# Side-chain changes in a minibinder against a Methylobacterium glycoside hydrolase

The binder covered a mostly helical surface on a glycoside hydrolase family protein from an unclassified Methylobacterium, where hydrophobic and aromatic side chains lay beside an aspartate and a pair of arginines. The 72-residue minibinder met this surface with its first and third helices.

Target sequence: MLVKALGEFAGASVEKCITREILDPTYVAFLDLAYNIGSGAFCRSTVVRKFNAGDRRGACDALLLFNKAGGKVIPGLTARRERERALCLKGI

Starting binder: SIKRILIALLIQVLPDLKDDVKDIKRIIKENKGKSKEEQKKAVTNYIKSKDFQSTIKLLIDILKALYELFKQ

A model of the two together, with the target as the first chain:
């Protein structure tokens, strides 16, 4: 039951909208972002668009775009996105 | 495997939680001279934030999944 919840979220987000082969480090980084911003926003994001276009490094860089709340850059979100980018790059 | 993915997610989430604890401590310190209501409101606003709540939700989902896998 509980393993299903995480798997169902991944299936409705990363696995649904990612169309190219994806390695575990990048998958984990994208799933982390999708939890933070929601599956719909993730699937419509520049991250997904660039990854599906084959621009894997550009997709990892695009993670840094999600550093704002209420239209303002938030340092704590920036640190999170930088950790996600570092992990993402290990899987390209 | 699912276990490797869950452990990698946990490793990613733990520094976020550590930073969240530091932020709560900072908010408490910054509001020390204010009224009790202002102090409570500052901490409550942070805890209710979408970013904090999503981090907690992810952590809980990871821990539940690990528990079920190791219980087997």
């Amino acid at each position: 039951m509980l393993v299903k919840a995480l798997g169902e979220f991944a299936g409705a987000s990363v696995e649904k909208c990612i169309t190219r082969e994806i390695l575990d480090p990048t998958y984990v980084a994208f799933l982390d972002l999708a939890y933070n911003i929601g599956s719909g926003a993730f699937c419509r994001s520049t991250v997904v668009r660039k990854f599906n276009a084959g621009d894997r490094r550009g997709a990892c860089d695009a993670l840094l775009l999600f550093n704002k709340a209420g239209g303002k850059v938030i340092p704590g979100l920036t640190a999170r996105r930088e950790r996600e980018r570092a992990l993402c790059l290990k899987g390209i | 495997s699912i276990k490797r993915i869950l452990i990698a997610l946990l490793i990613q989430v733990l520094p976020d939680l550590k930073d969240d604890v530091k932020d709560i401590k900072r908010i408490i310190k910054e509001n020390k001279g204010k009224s009790k209501e202002e102090q409570k409101k500052a901490v409550t606003n942070y805890i209710k934030s979408k970013d904090f709540q999503s981090t907690i939700k992810l952590l809980i989902d990871i821990l539940k999944a690990l528990y079920e896998l190791f219980k087997q």

Every structure and outcome here came from computation, not from an assay. Each design changed binder residues in the running best and was compared with it.

Design 1. P15Q+D16N was favored by the calculation and became the running best. On helix 1, D16 had formed salt bridges with target R80 and R83 but sat near the like-charged target D32. Neutral N16 hydrogen-bonded to target D32 and R83, while Q15 added a backbone hydrogen bond with that arginine. Relief of charge repulsion plausibly helped, although neither change was tested alone.

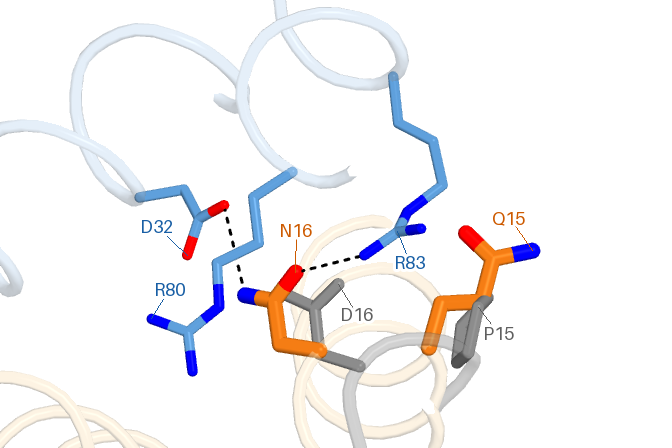
P15Q+D16N near target D32, R80 and R83, with old side chains in gray, new ones in orange and target residues in blue. Only one of the repeated predictions is pictured each time, with dashes for its possible hydrogen bonds; a bond that most other predictions lack is treated as absent in the text.

Design 2. With S54E+L58H, predicted affinity fell. On helix 3, S54 had hydrogen-bonded to target N36, whereas E54 only grazed target Y35. H58 still lay against that tyrosine, but binder K57 no longer did. The lost bond or the more polar residue at 58 could have been responsible.

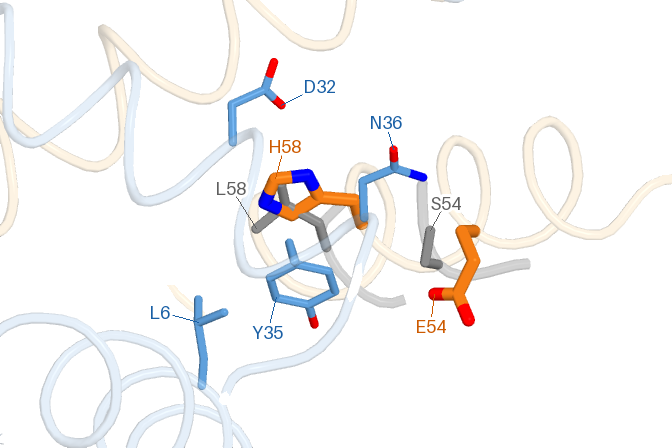
S54E+L58H with target L6, D32, Y35 and N36.

Design 3. Q15E left predicted affinity about the same and was not kept. Glutamate preserved both the packing and the backbone hydrogen bond with target R83, and binder K50 gained a hydrogen bond to the backbone of target N36. The added charge formed no salt bridge.

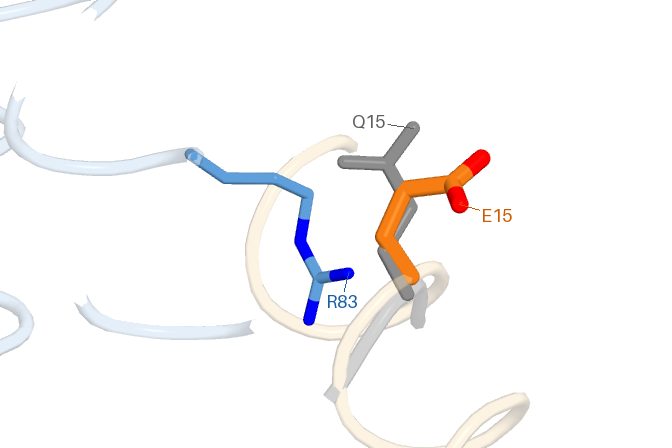
Q15E beside target R83.

Design 4. V13P+N16E was strongly disfavored by the calculation. The binder could not be placed reliably, leaving its new contacts unknown. V13 had made no consistent contact, but proline may have distorted helix 1, and E16 may have restored repulsion with target D32.

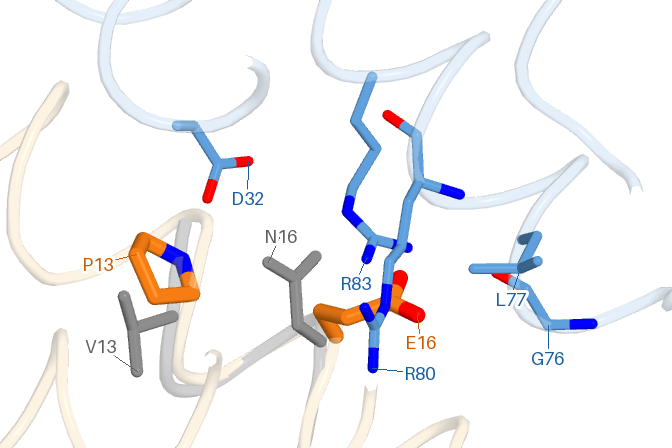
V13P+N16E overlaid on the earlier pose, near target D32, R80 and R83.

Design 5. Predicted affinity rose sharply with L58F, which was carried forward. Leucine had rested against target Y35, and phenylalanine reached target D32 as well. Binder K50 also bonded to the backbone of target N36, but that had brought no benefit in design 3. The larger, nonpolar ring probably filled this site better.

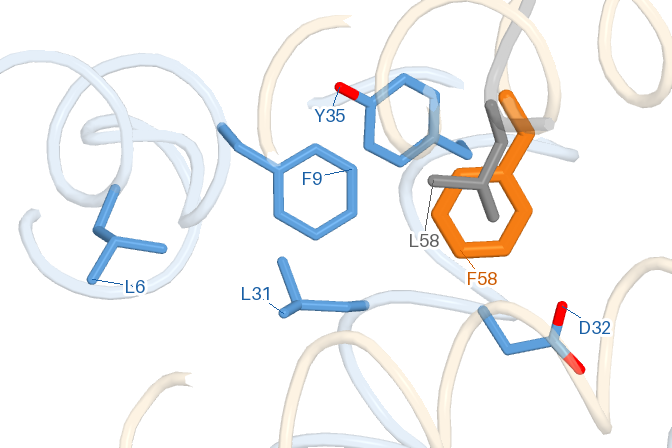
L58F among target L6, F9, L31, D32 and Y35.

Design 6. E68R+K71R made little difference to predicted affinity, and the running best stood. Neither position, near the end of helix 3, held a consistent target contact before or after, which may explain why even a charge reversal was tolerated.

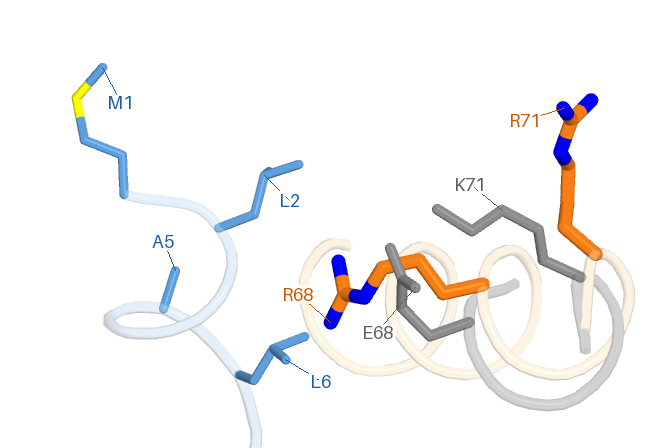
E68R+K71R with target M1, L2, A5 and L6.

Design 7. D20E+L59F was expected to enhance affinity, and both changes were kept. Their own contacts did not explain this: D20's salt bridge with target R80 dwindled to a glancing touch, and residue 59 had no steady target contact in either form. The effect may have been indirect, since binder Q12 gained a hydrogen bond to target D32 and binder D61 settled against target L6.

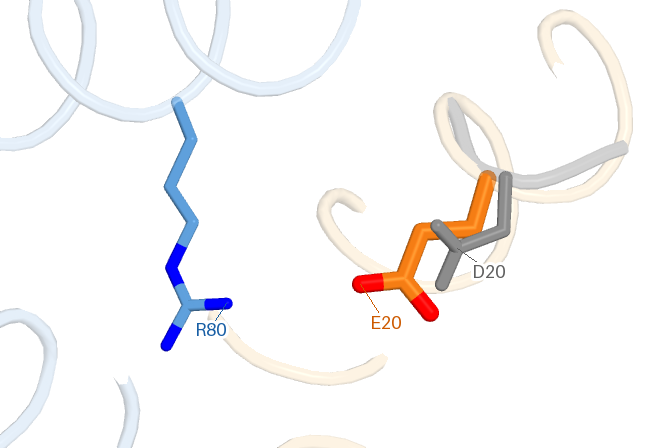
D20E beside target R80.

Design 8. R26K+F58L caused a steep fall in predicted affinity. K26 lost arginine's packing against target P75, and L58 kept target Y35 but lost target D32. Hydrogen bonds from binder Q12 to target D32 and from binder D23 to the backbone of target G76 also disappeared. Given design 5, removing the ring probably accounted for at least part of the fall.

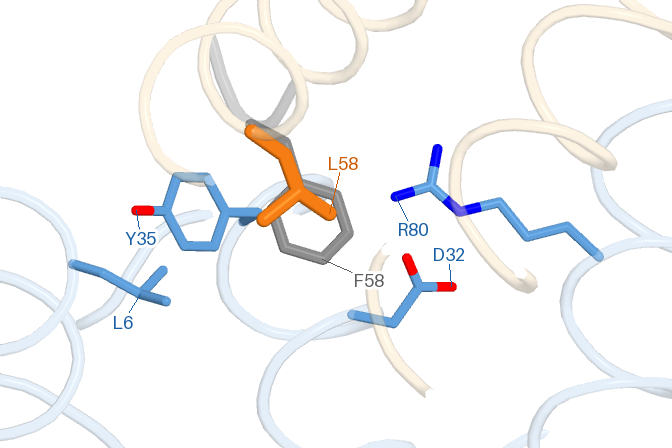
F58L with target L6, D32, Y35 and R80.

Design 9. The calculation disfavored R4Q+A65R. Position 4 made no lasting contact either way. Small A65 had nestled against target V3, whereas R65 met target F9, as did binder L6, L9 and D61. Binder D61 left target L6, and Q12 lost its hydrogen bond, suggesting that the added bulk rearranged this edge of the interface.

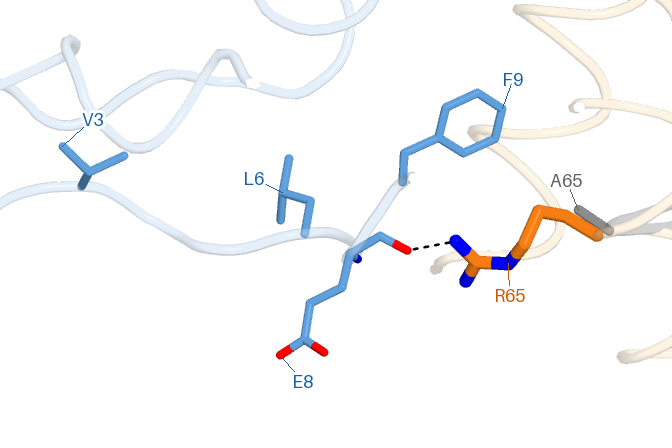
A65R near target V3, L6, E8 and F9.

Design 10. E20M+D61W was expected to reduce affinity greatly. M20 gave up a marginal contact with target R80. W61 still touched target L6 but lost aspartate's hydrogen bond and packing with target Y35, while binder Q12 and F58 both lost their contacts with target D32. The indole may have been too large for this position.

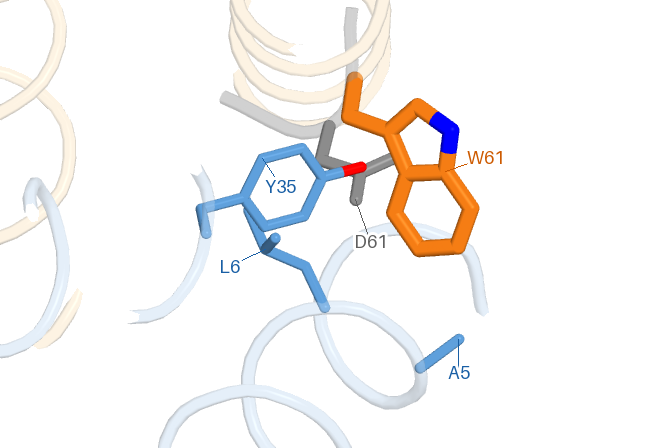
D61W with target A5, L6 and Y35.

Design 11. Predicted affinity fell with D19H+K50N. N50 preserved lysine's hydrogen bond to the backbone of target N36, but H19 replaced a salt bridge to target R83 with a hydrogen bond. Binder Q12, D23 and R26 also lost contacts, so the charge pair may have helped hold helix 1 in place.

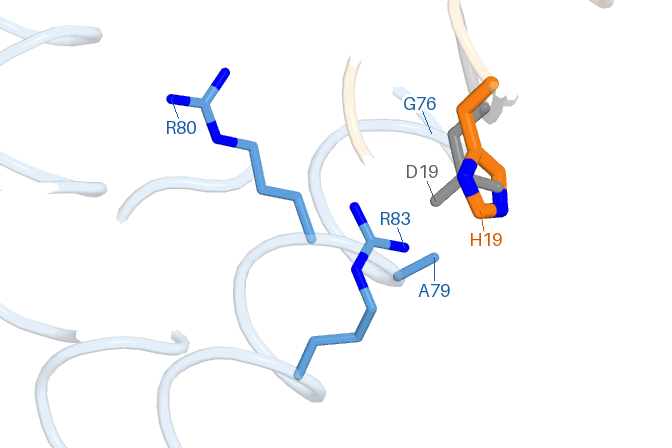
D19H near target G76, A79, R80 and R83.

Design 12. D61Y was heavily disfavored by the calculation. Tyrosine packed against target A5 and L6 and hydrogen-bonded to their backbone, but abandoned target Y35. As in design 10, binder Q12 and F58 lost their hold on target D32. This single change suggested that a large ring at 61 cost more than its new contacts repaid.

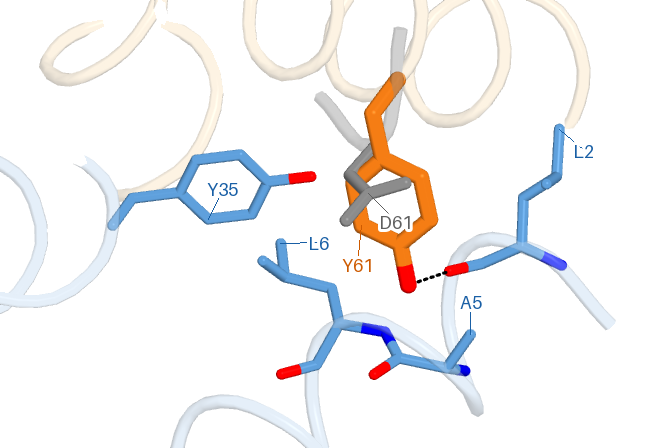
D61Y with target L2, A5, L6 and Y35.

Design 13. With Q12K+K64F, predicted affinity dropped sharply. K12 exchanged glutamine's hydrogen bond to target D32 for a salt bridge, but brought positive charge close to target R80 and R83, and binder N16 lost its bond to the latter. Position 64, previously free, gained packing with target L2. Repulsion from the arginines plausibly outweighed these gains.

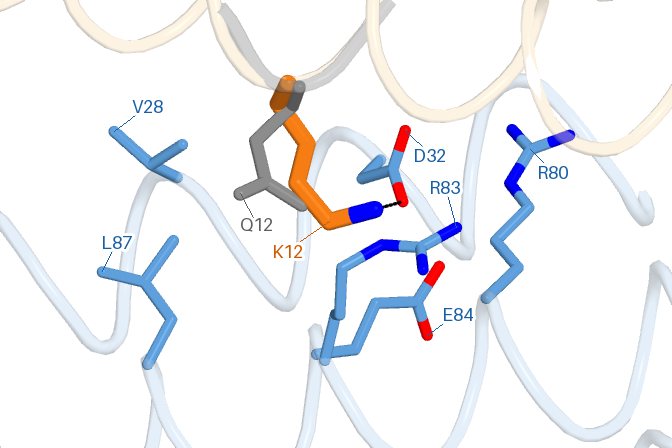
Q12K among target D32, R80, R83 and E84.

Design 14. The calculation strongly disfavored N16W+E68L. No dependable binding arrangement emerged. N16 had linked target D32 and R83, and E68 lay against target V3 in the running best. Because position 68 had tolerated arginine earlier, a bulky tryptophan in the polar site was the likelier cause.

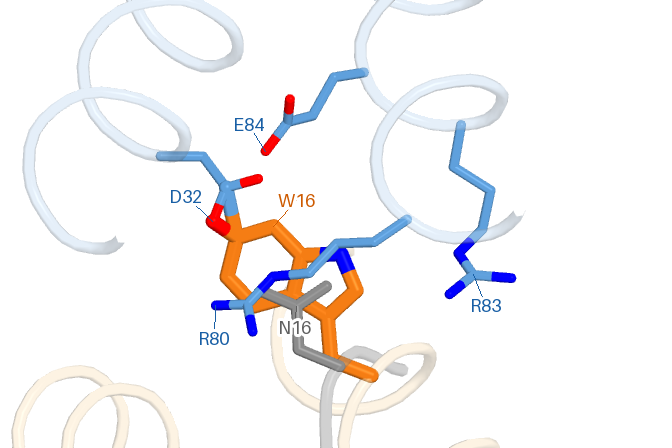
N16W with target D32, R80, R83 and E84.

Design 15. A8R+D19A was expected to reduce affinity. R8 touched target V28 as alanine had, but A19 lost the salt bridge to target R83, and binder Q12 and D23 lost their hydrogen bonds. The resemblance to design 11 pointed toward D19, though neither design isolated it.

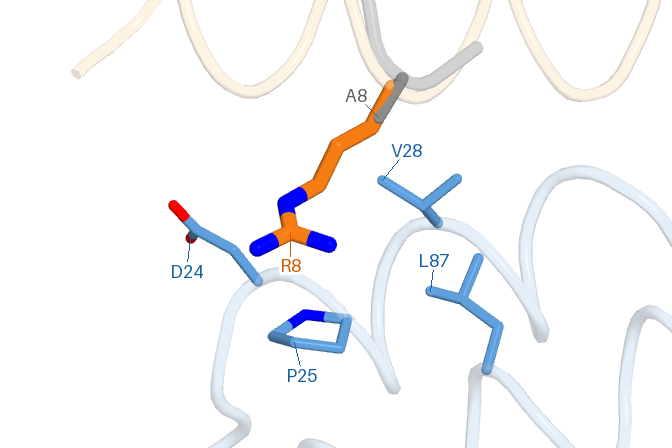
A8R near target D24, P25, V28 and L87.

Design 16. Predicted affinity was essentially unchanged by I2Y, which was not retained. Isoleucine had no steady partner, and tyrosine merely brushed target V3 and L6, apparently too lightly to matter.

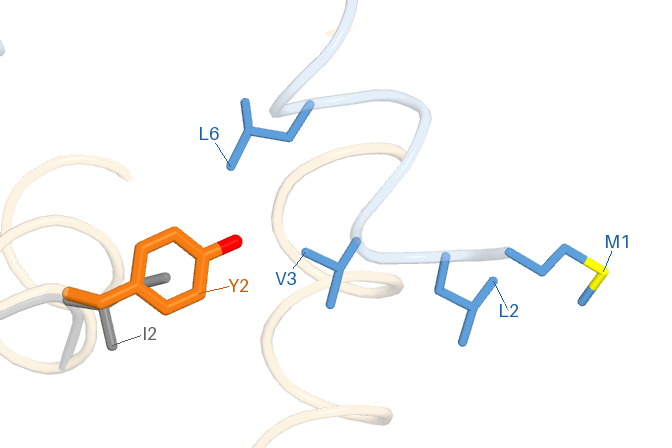
I2Y with target M1, L2, V3 and L6.

Design 17. I5V+R26F lowered predicted affinity by a wide margin. The shorter V5 kept target D24 but no longer reached target Y27, and F26 lost arginine's contact with target P75. Binder Q12 again lost its hydrogen bond. New contacts from binder D19 to target G76 and from binder K50 to target I37 evidently did not compensate.

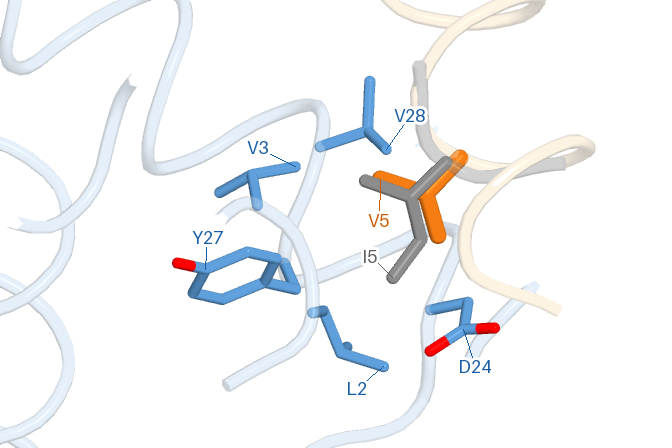
I5V near target D24, Y27 and V28.

The best overall was design 7, which carried P15Q+D16N+D20E+L58F+L59F. Its predicted affinity was far above that of the starting binder, and its interface was modelled with confidence.

Final binder: SIKRILIALLIQVLQNLKDEVKDIKRIIKENKGKSKEEQKKAVTNYIKSKDFQSTIKFFIDILKALYELFKQ

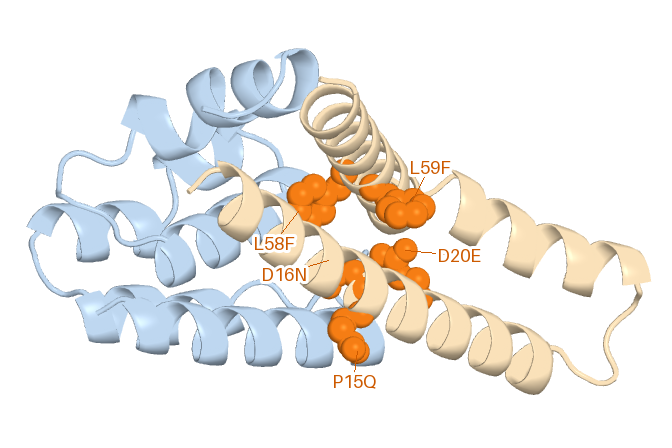
The final complex, with the target in pale blue, the binder in pale orange and side chains that differ from the start as orange spheres.

The predictions favored a binder organized around target D32, Y35 and R83. On helix 1, that meant neutral amides, Q12 and N16, which could hydrogen-bond to target D32 without repelling it or the nearby arginines, and an acidic D19 paired with target R83. The Q12 hydrogen bond vanished in many disfavored designs, even when the changes were distant. On helix 3, the clearest preferences were phenylalanine at 58, against target D32 and Y35, and a compact aspartate at 61, bonded to target Y35.

Around this center, the favored design placed nonpolar I5, A8 and L9 over target Y27, V28 and L31, a small A65 against target V3, and R26 against target P75, although none of these was tested alone. The predictions argued against a large ring at 61 and, less certainly because the changes came in pairs, against positive charge at 12, acid or bulk at 16, loss of the acid at 19 and proline at 13. Substitutions at binder positions 2, 68 and 71 offered no predicted gain.